# Mutational analysis of a minibinder against Blc

The target was the outer membrane lipoprotein Blc from Citrobacter freundii.

Target sequence: CSSPTPPKGVTVVNNFDAKRYLGTWYEIARFDHRFERGLDKVTATYSLRDDGGINVINKGYNPDREMWQKTEGKAYFTGDPSTAALKVSFFGPFYGGYNVIALDREYRHALVCGPDRDYLWILSRTPTISDEMKQQMLAIATREGFEVNKLIWVKQPGA

Starting binder sequence: MSYEEKMEIVEAAMGEFNQQMMFGFFAPDDEELSEEEYEEEMAEVFSEYLYDEYGLDFAAVLAEQ

Predicted structure:
Amino acid sequence: CSSPTPPKGVTVVNNFDAKRYLGTWYEIARFDHRFERGLDKVTATYSLRDDGGINVINKGYNPDREMWQKTEGKAYFTGDPSTAALKVSFFGPFYGGYNVIALDREYRHALVCGPDRDYLWILSRTPTISDEMKQQMLAIATREGFEVNKLIWVKQPGA
Amino acid sequence: MSYEEKMEIVEAAMGEFNQQMMFGFFAPDDEELSEEEYEEEMAEVFSEYLYDEYGLDFAAVLAEQ
């Protein structure tokens, strides 16, 4: 089986510094799927593994259950680590795709997609983003062929 | 359906499962689960996904090898 690849024609960040990307990111917006549906205050935390990969810890609040939930996984670059194309597993040996397709200079806002255009996330170091940054991320996603009207805007502290 | 065909379905389903879990969740934020317990619970979640989406019993497929 082959590793997942970015969608055809998508721009993947190619001057990526993984150390600067580590730490916690707030999910600002998502295309909704089964295991994220209904969750608020979603974050992902990335740290280095001893094997050269990246630990992934997702946390989110389930308002229907009134409880915090989490998932842990591992990520590896599919090629050169300066290209932000990764594969991620939370269970077993067959991976999903994680591609950073926009990232600001200070590593404070990111646009991430899966192996096809049904998977999109807007991430931020802070739980809220400015209207200007929101419009910039939406413009990039539209240019890259994503249906931005499908985005769900995640409830975060102060939002 | 042959074992090999079933495993091709499992591979595709697991990739989809991991993709949908990219920022998703399945368990309480319970720091007391051992690694083994976490893996067992995740296997149950995947088994349910596989059955729901493909009608395939994960435990039965694994038993065929």
């Amino acid at each position: 089986c082959s590793s997942p690849t970015p969608p055809k024609g998508v721009t993947v960040v190619n001057n990526f510094d993984a150390k600067r990307y580590l730490g916690t990111w707030y999910e600002i917006a998502r295309f909704d799927h089964r295991f994220e549906r209904g969750l608020d205050k979603v974050t992902a935390t990335y740290s280095l593994r001893d094997d050269g990969g990246i630990n992934v810890i997702n946390k989110g609040y389930n308002p229907d259950r009134e409880m915090w939930q989490k998932t842990e996984g591992k990520a590896y670059f599919t090629g050169d680590p300066s290209t932000a194309a990764l594969k991620v597993s939370f269970f077993g040996p067959f991976y999903g795709g994680y591609n950073v397709i926009a990232l600001d200079r200070e590593y404070r806002h990111a646009l991430v997609c899966g192996p096809d255009r049904d998977y999109l996330w807007i991430l931020s170091r802070t739980p809220t983003i400015s209207d200007e940054m929101k419009q910039q991320m939406l413009a990039i996603a539209t240019r890259e062929g994503f249906e931005v009207n499908k985005l769900i805007w995640v409830k975060q502290p102060g939002a | 359906m042959s074992y090999e065909e079933k495993m091709e379905i499992v591979e595709a389903a697991m990739g989809e499962f991991n993709q949908q879990m990219m920022f998703g969740f399945f368990a309480p934020d319970d720091e007391e689960l051992s690694e083994e317990e976490y893996e067992e619970e995740m296997a149950e979640v995947f088994s349910e996904y596989l059955y729901d989406e493909y009608g395939l019993d994960f435990a039965a497929v694994l038993a065929e090898q």

All structures and changes in binding described here were predicted, not measured.

## Round 1: F23H, D29E, F46I, D52Q

In the binder's loops, Phe23 contacted target Ala44, Tyr98, Trp121 and Leu123, and Asp29 paired with target Lys59 and Lys70. In helix 2, Phe46 touched target Phe91 and Asp52 paired with target Arg34. The combination was predicted to be strongly deleterious. No reliable binding arrangement emerged, although a polar histidine in a largely hydrophobic pocket was a plausible liability.

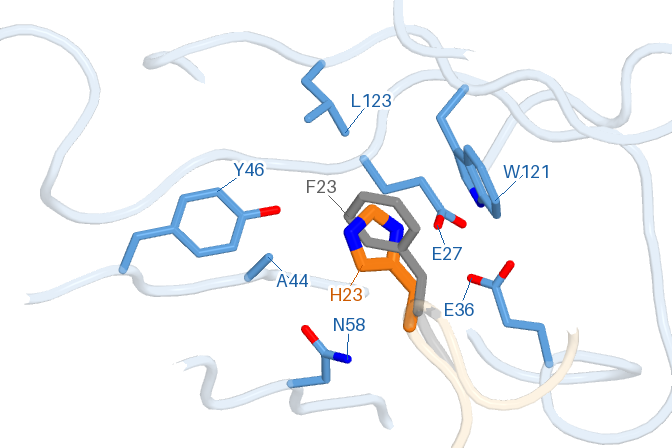
F23H, with the old side chain in gray, the new in orange, and target residues including Ala44, Trp121 and Leu123 in blue. Only one of the repeated predictions is pictured each time, with dashes for its possible hydrogen bonds; only those that persist from model to model count as bonds in the text.

## Round 2: Y38H

Binder Tyr38, in helix 2, lay against target Thr71 and Glu72, hydrogen-bonding to the latter's backbone. The mutant was superior by the score and became the best design so far. Histidine only grazed Glu72, so the contacts did not explain the gain.

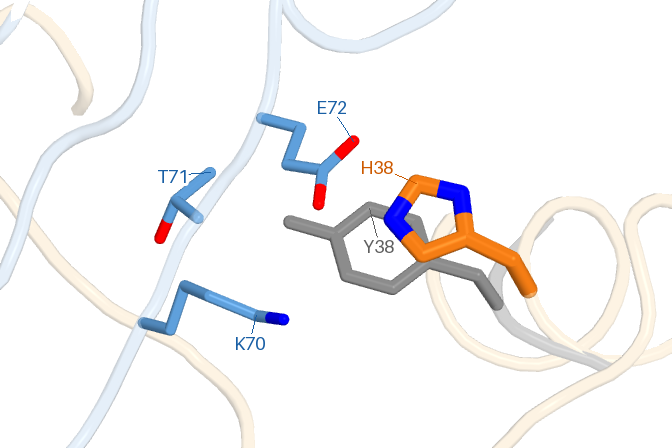
Y38H beside target Lys70, Thr71 and Glu72.

## Round 3: Q20V, F25T, A27R, F58S

Binder Gln20 (helix 1) touched target His33 and Phe35, and loop residue Phe25 covered a target patch including Leu39, Val42 and Gln69. Binder Ala27 (strand) bonded to the backbone of target Lys70, and Phe58 (helix 3) touched target Phe91. The set was predicted to be neutral and was not kept. Thr25 gained hydrogen bonds to Gln69, perhaps offset by Arg27 approaching the like-charged Lys70 and Ser58 losing steady contact.

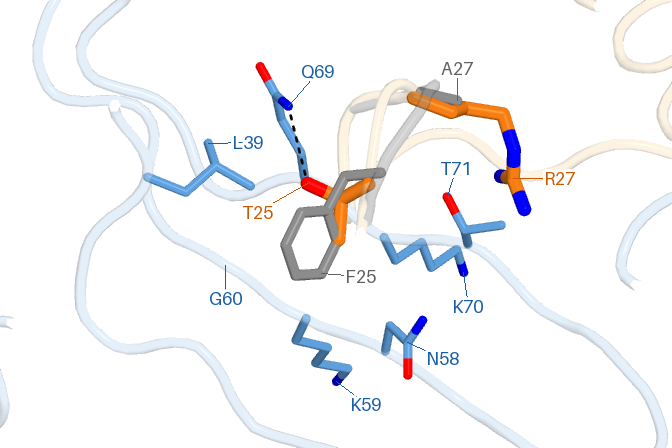
F25T and A27R near target Leu39, Gln69 and Lys70.

## Round 4: N18F, F23H, F25Y, F58I

Binder Asn18, in helix 1, hydrogen-bonded to target Ser89 and the backbone of Phe90, Phe91 and Phe94. Binder Phe23, Phe25 and Phe58 met target residues including Trp121, Leu39 and Phe91, respectively. By the score, this variant was far inferior to the best design so far, and it could not be placed reliably. Phenylalanine cannot make asparagine's side-chain hydrogen bonds, but F23H was also suspect.

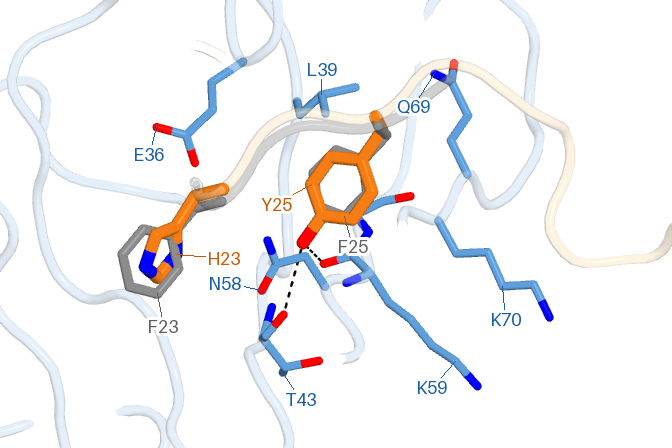
F25Y and F23H with target Glu36, Leu39, Asn58 and Gln69.

## Round 5: G15A, M22L, V45L, F58Y

In binder helix 1, Gly15 skimmed target Phe94 through Gly96, and Met22 contacted target Val88, Gly96, Tyr98 and Trp121. Binder Val45 (helix 2) and Phe58 touched target Phe35 and Phe91, respectively. A slightly deleterious effect was predicted. Leu22 lost Gly96, and the binder's Phe26 backbone switched its hydrogen bond from target Thr71 to Gln69; either might have contributed.

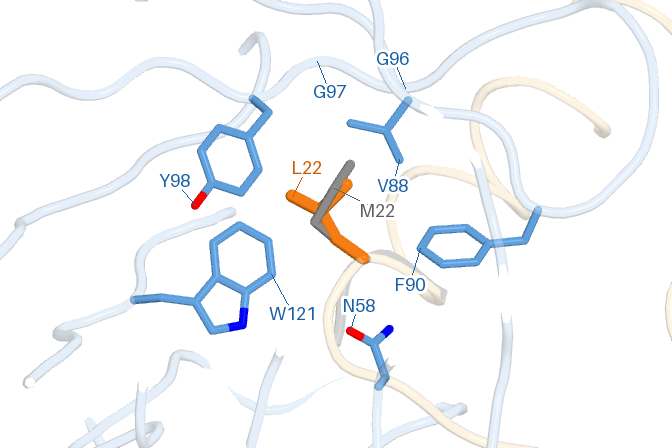
M22L among target Val88, Gly96, Tyr98 and Trp121.

## Round 6: A27V

Binder Ala27 paired backbone to backbone with target Lys70. The mutant was inferior by the score. Valine kept that bond and leaned against Lys70, but binder Met21, Gly24 and Phe26 lost interactions with target Thr71. In this background, the branched side chain may have displaced the neighboring loop.

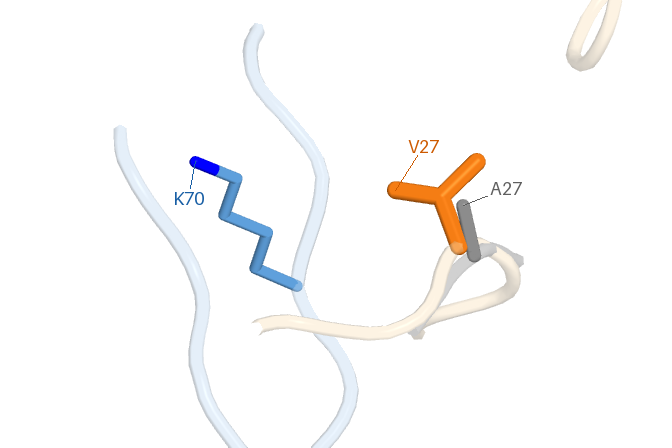
A27V next to target Lys70.

## Round 7: A43K

Binder Ala43, in helix 2, rested against target Phe91. The mutation was predicted to be neutral and was not carried forward. Lysine preserved the contact, probably through the nonpolar part of its side chain.

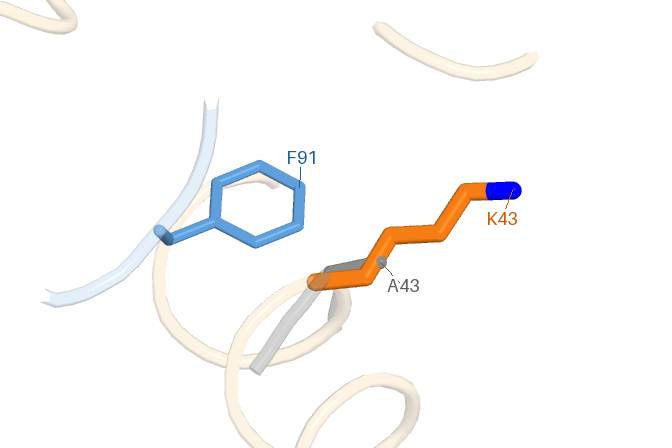
A43K beside target Phe91.

## Round 8: N18Y, M22W, F23I, E53Y

Binder Asn18 bonded to the target loop around Phe91, Met22 and Phe23 adjoined target Tyr98 and Trp121, and Glu53 (helix 2) formed a salt bridge with target Arg34. Together, the mutations were predicted to be highly deleterious. Without a dependable model of the complex, crowding by the larger residues at positions 18 and 22 remained only one possible cause.

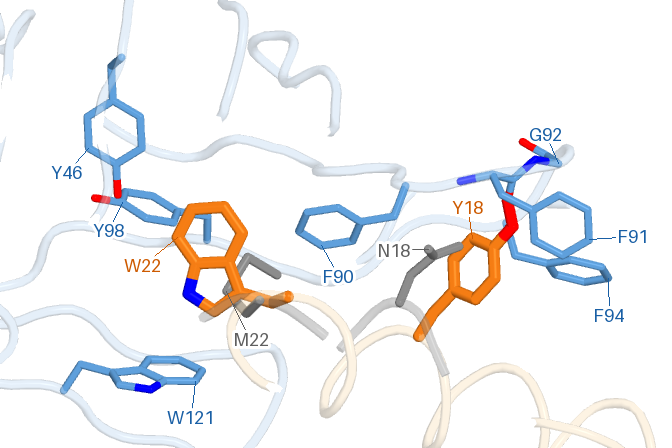
M22W and N18Y with target Phe90, Phe91, Tyr98 and Trp121.

## Round 9: E11L

Binder Glu11, in helix 1, contacted target Phe94. The score placed the mutant as far inferior. Leucine still touched Phe94, but binder Met14 lost target Phe91, Gly92 and Pro93, while binder Phe17 and Asn18 gained contacts nearby. This suggested an unfavorable shift of the helix against the target loop.

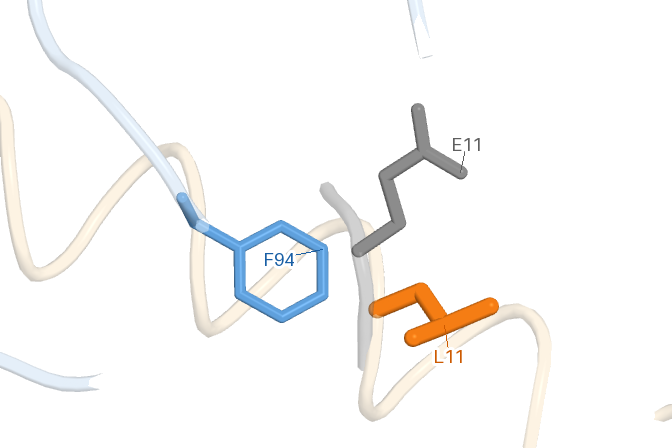
E11L beside target Phe94.

## Round 10: F25T

Binder Phe25 bonded to the backbone of target Phe35 and contacted target Leu39, Val42, Asn58 through Gly60, Gln69 and Lys70. The mutation was predicted to be beneficial and joined Y38H in the best design so far. Threonine gave up Val42 and Gly60 but kept the backbone bond and added a hydrogen bond to Gln69. A small hydroxyl-bearing residue apparently suited this partly polar patch, a benefit the other mutations in round 3 had probably masked.

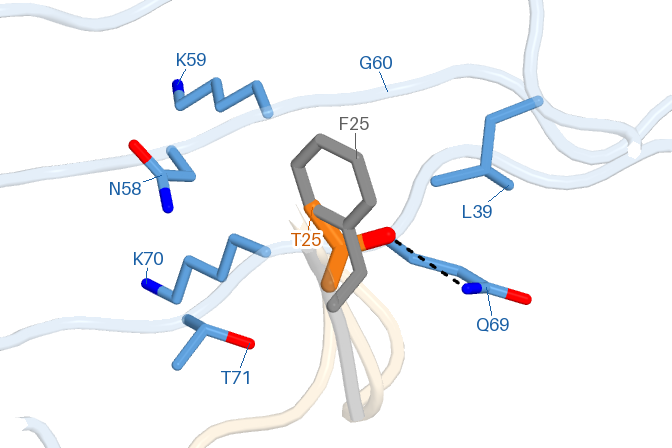
F25T near target Asn58, Lys59, Gln69 and Lys70.

## Round 11: G15A, M22L, A27V, D29E

Binder Gly15 lay near target Phe94, Met22 met the target's Gly96 and Trp121 region, Ala27 paired with target Lys70, and Asp29 bonded to target Lys59 and Trp68. The predicted effect was neutral, and the set was dropped. Ala15 settled against Phe94, Leu22 lost Gly96, and Val27 and Glu29 retained the original bonds, consistent with conservative substitutions.

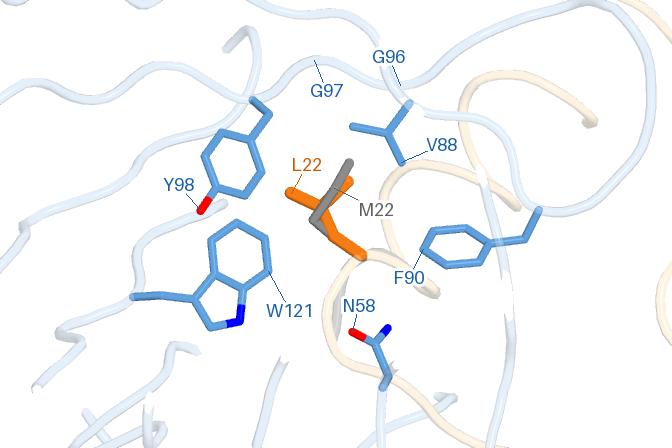
M22L with target Val88, Gly96, Tyr98 and Trp121.

## Round 12: E11M, Q20Y, F23N, M42L

Binder Glu11 touched target Phe94, Gln20 met target His33 through Phe35, and Phe23 occupied its pocket. Binder Met42 (helix 2) contacted target Thr71, Phe90 and Phe91. This variant was far inferior by the score. Asn23 hydrogen-bonded to target Glu27 but lost Ala44, Tyr98 and Leu123; Tyr20 added target Tyr119, and Leu42 kept only Phe91. Binder Met14 lost the same contacts as in round 9. Reduced hydrophobic packing at several sites was a likely cause.

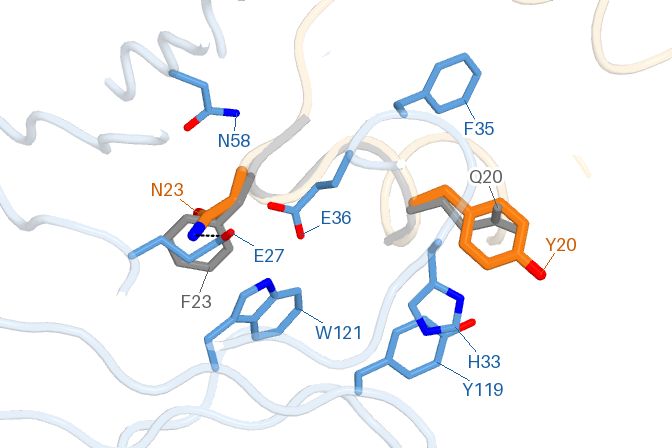
F23N and Q20Y with target Glu27, His33, Phe35, Tyr119 and Trp121.

## Round 13: Q19T, M22L, F26Q, A27V

Binder Gln19 (helix 1) contacted target Gly96, Gly97, Pro115 and Tyr119, and Met22 adjoined target Trp121. In the binder's strand, the Phe26 and Ala27 backbones bonded to target Thr71 and Lys70, respectively. The combination was predicted to be beneficial, and all four mutations were kept. Thr19 preserved a hydrogen bond to the Gly97 backbone, while Gln26 added contact with target Phe35 and a backbone bond to Lys70. Since M22L and A27V had appeared in a neutral set, Q19T or F26Q seemed likelier contributors, but neither was tested alone.

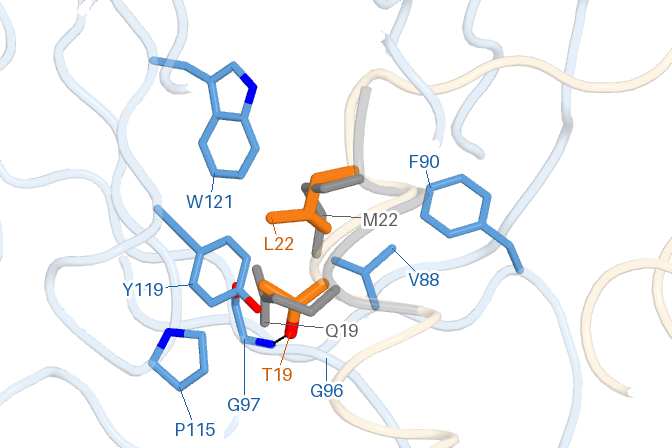
M22L and Q19T near target Val88, Gly97, Pro115, Tyr119 and Trp121.

## Round 14: G15A

Binder Gly15 made only glancing contact with target Phe94, Tyr95 and Gly96. The mutant was equivalent by the score and was not retained. Alanine gained a backbone hydrogen bond to Phe94, which apparently added little.

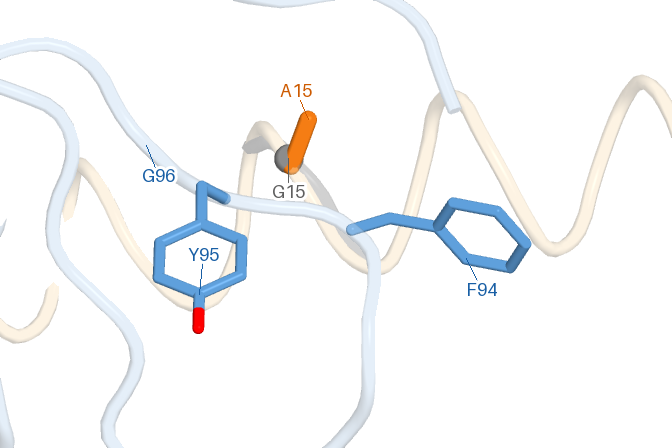
G15A beside target Phe94, Tyr95 and Gly96.

## Final design and target preferences

The best design came from round 13 and carried Q19T, M22L, F25T, F26Q, A27V and Y38H. It was far superior to the start by the score, with a confidently predicted interface.

Final binder sequence: MSYEEKMEIVEAAMGEFNTQMLFGTQVPDDEELSEEEHEEEMAEVFSEYLYDEYGLDFAAVLAEQ

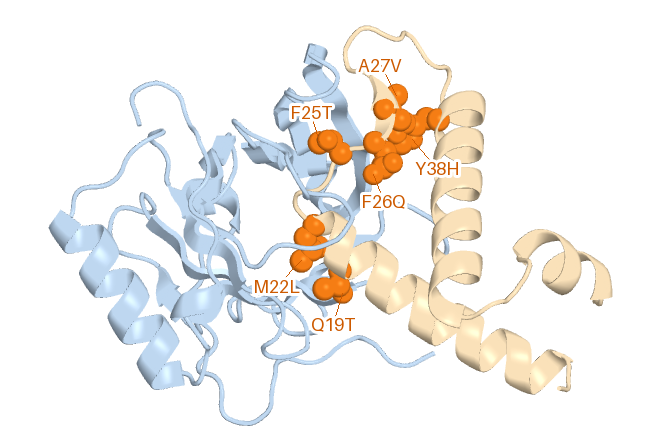
The final complex, with the target in pale blue, the binder in pale orange and the mutated side chains as orange spheres.

The predictions favored a hydrophobic center on the binder, with Met21 against target Phe35 and Phe90, and Phe23 plus leucine or methionine at position 22 against target Tyr98 and Trp121. Compact hydrogen-bonding residues flanked it: Asn18, Thr19 and Thr25. Binder residues 26 to 29 paired with the target strand through their backbones, and an acidic residue at 29 met target Lys59. Helix 2 supplied nonpolar side chains for target Phe35 and Phe91 and acidic ones for target Arg34, with histidine preferred to tyrosine at binder position 38.

The predictions disfavored replacing binder Glu11, which coincided with lost Met14 packing. Every variant that replaced Phe23 or put an aromatic residue at 18 was also far inferior, although these mutations were never isolated. Valine at 27 was disfavored in the Phe25 design but tolerated in combinations with Thr25, suggesting that its effect depended on its neighbors.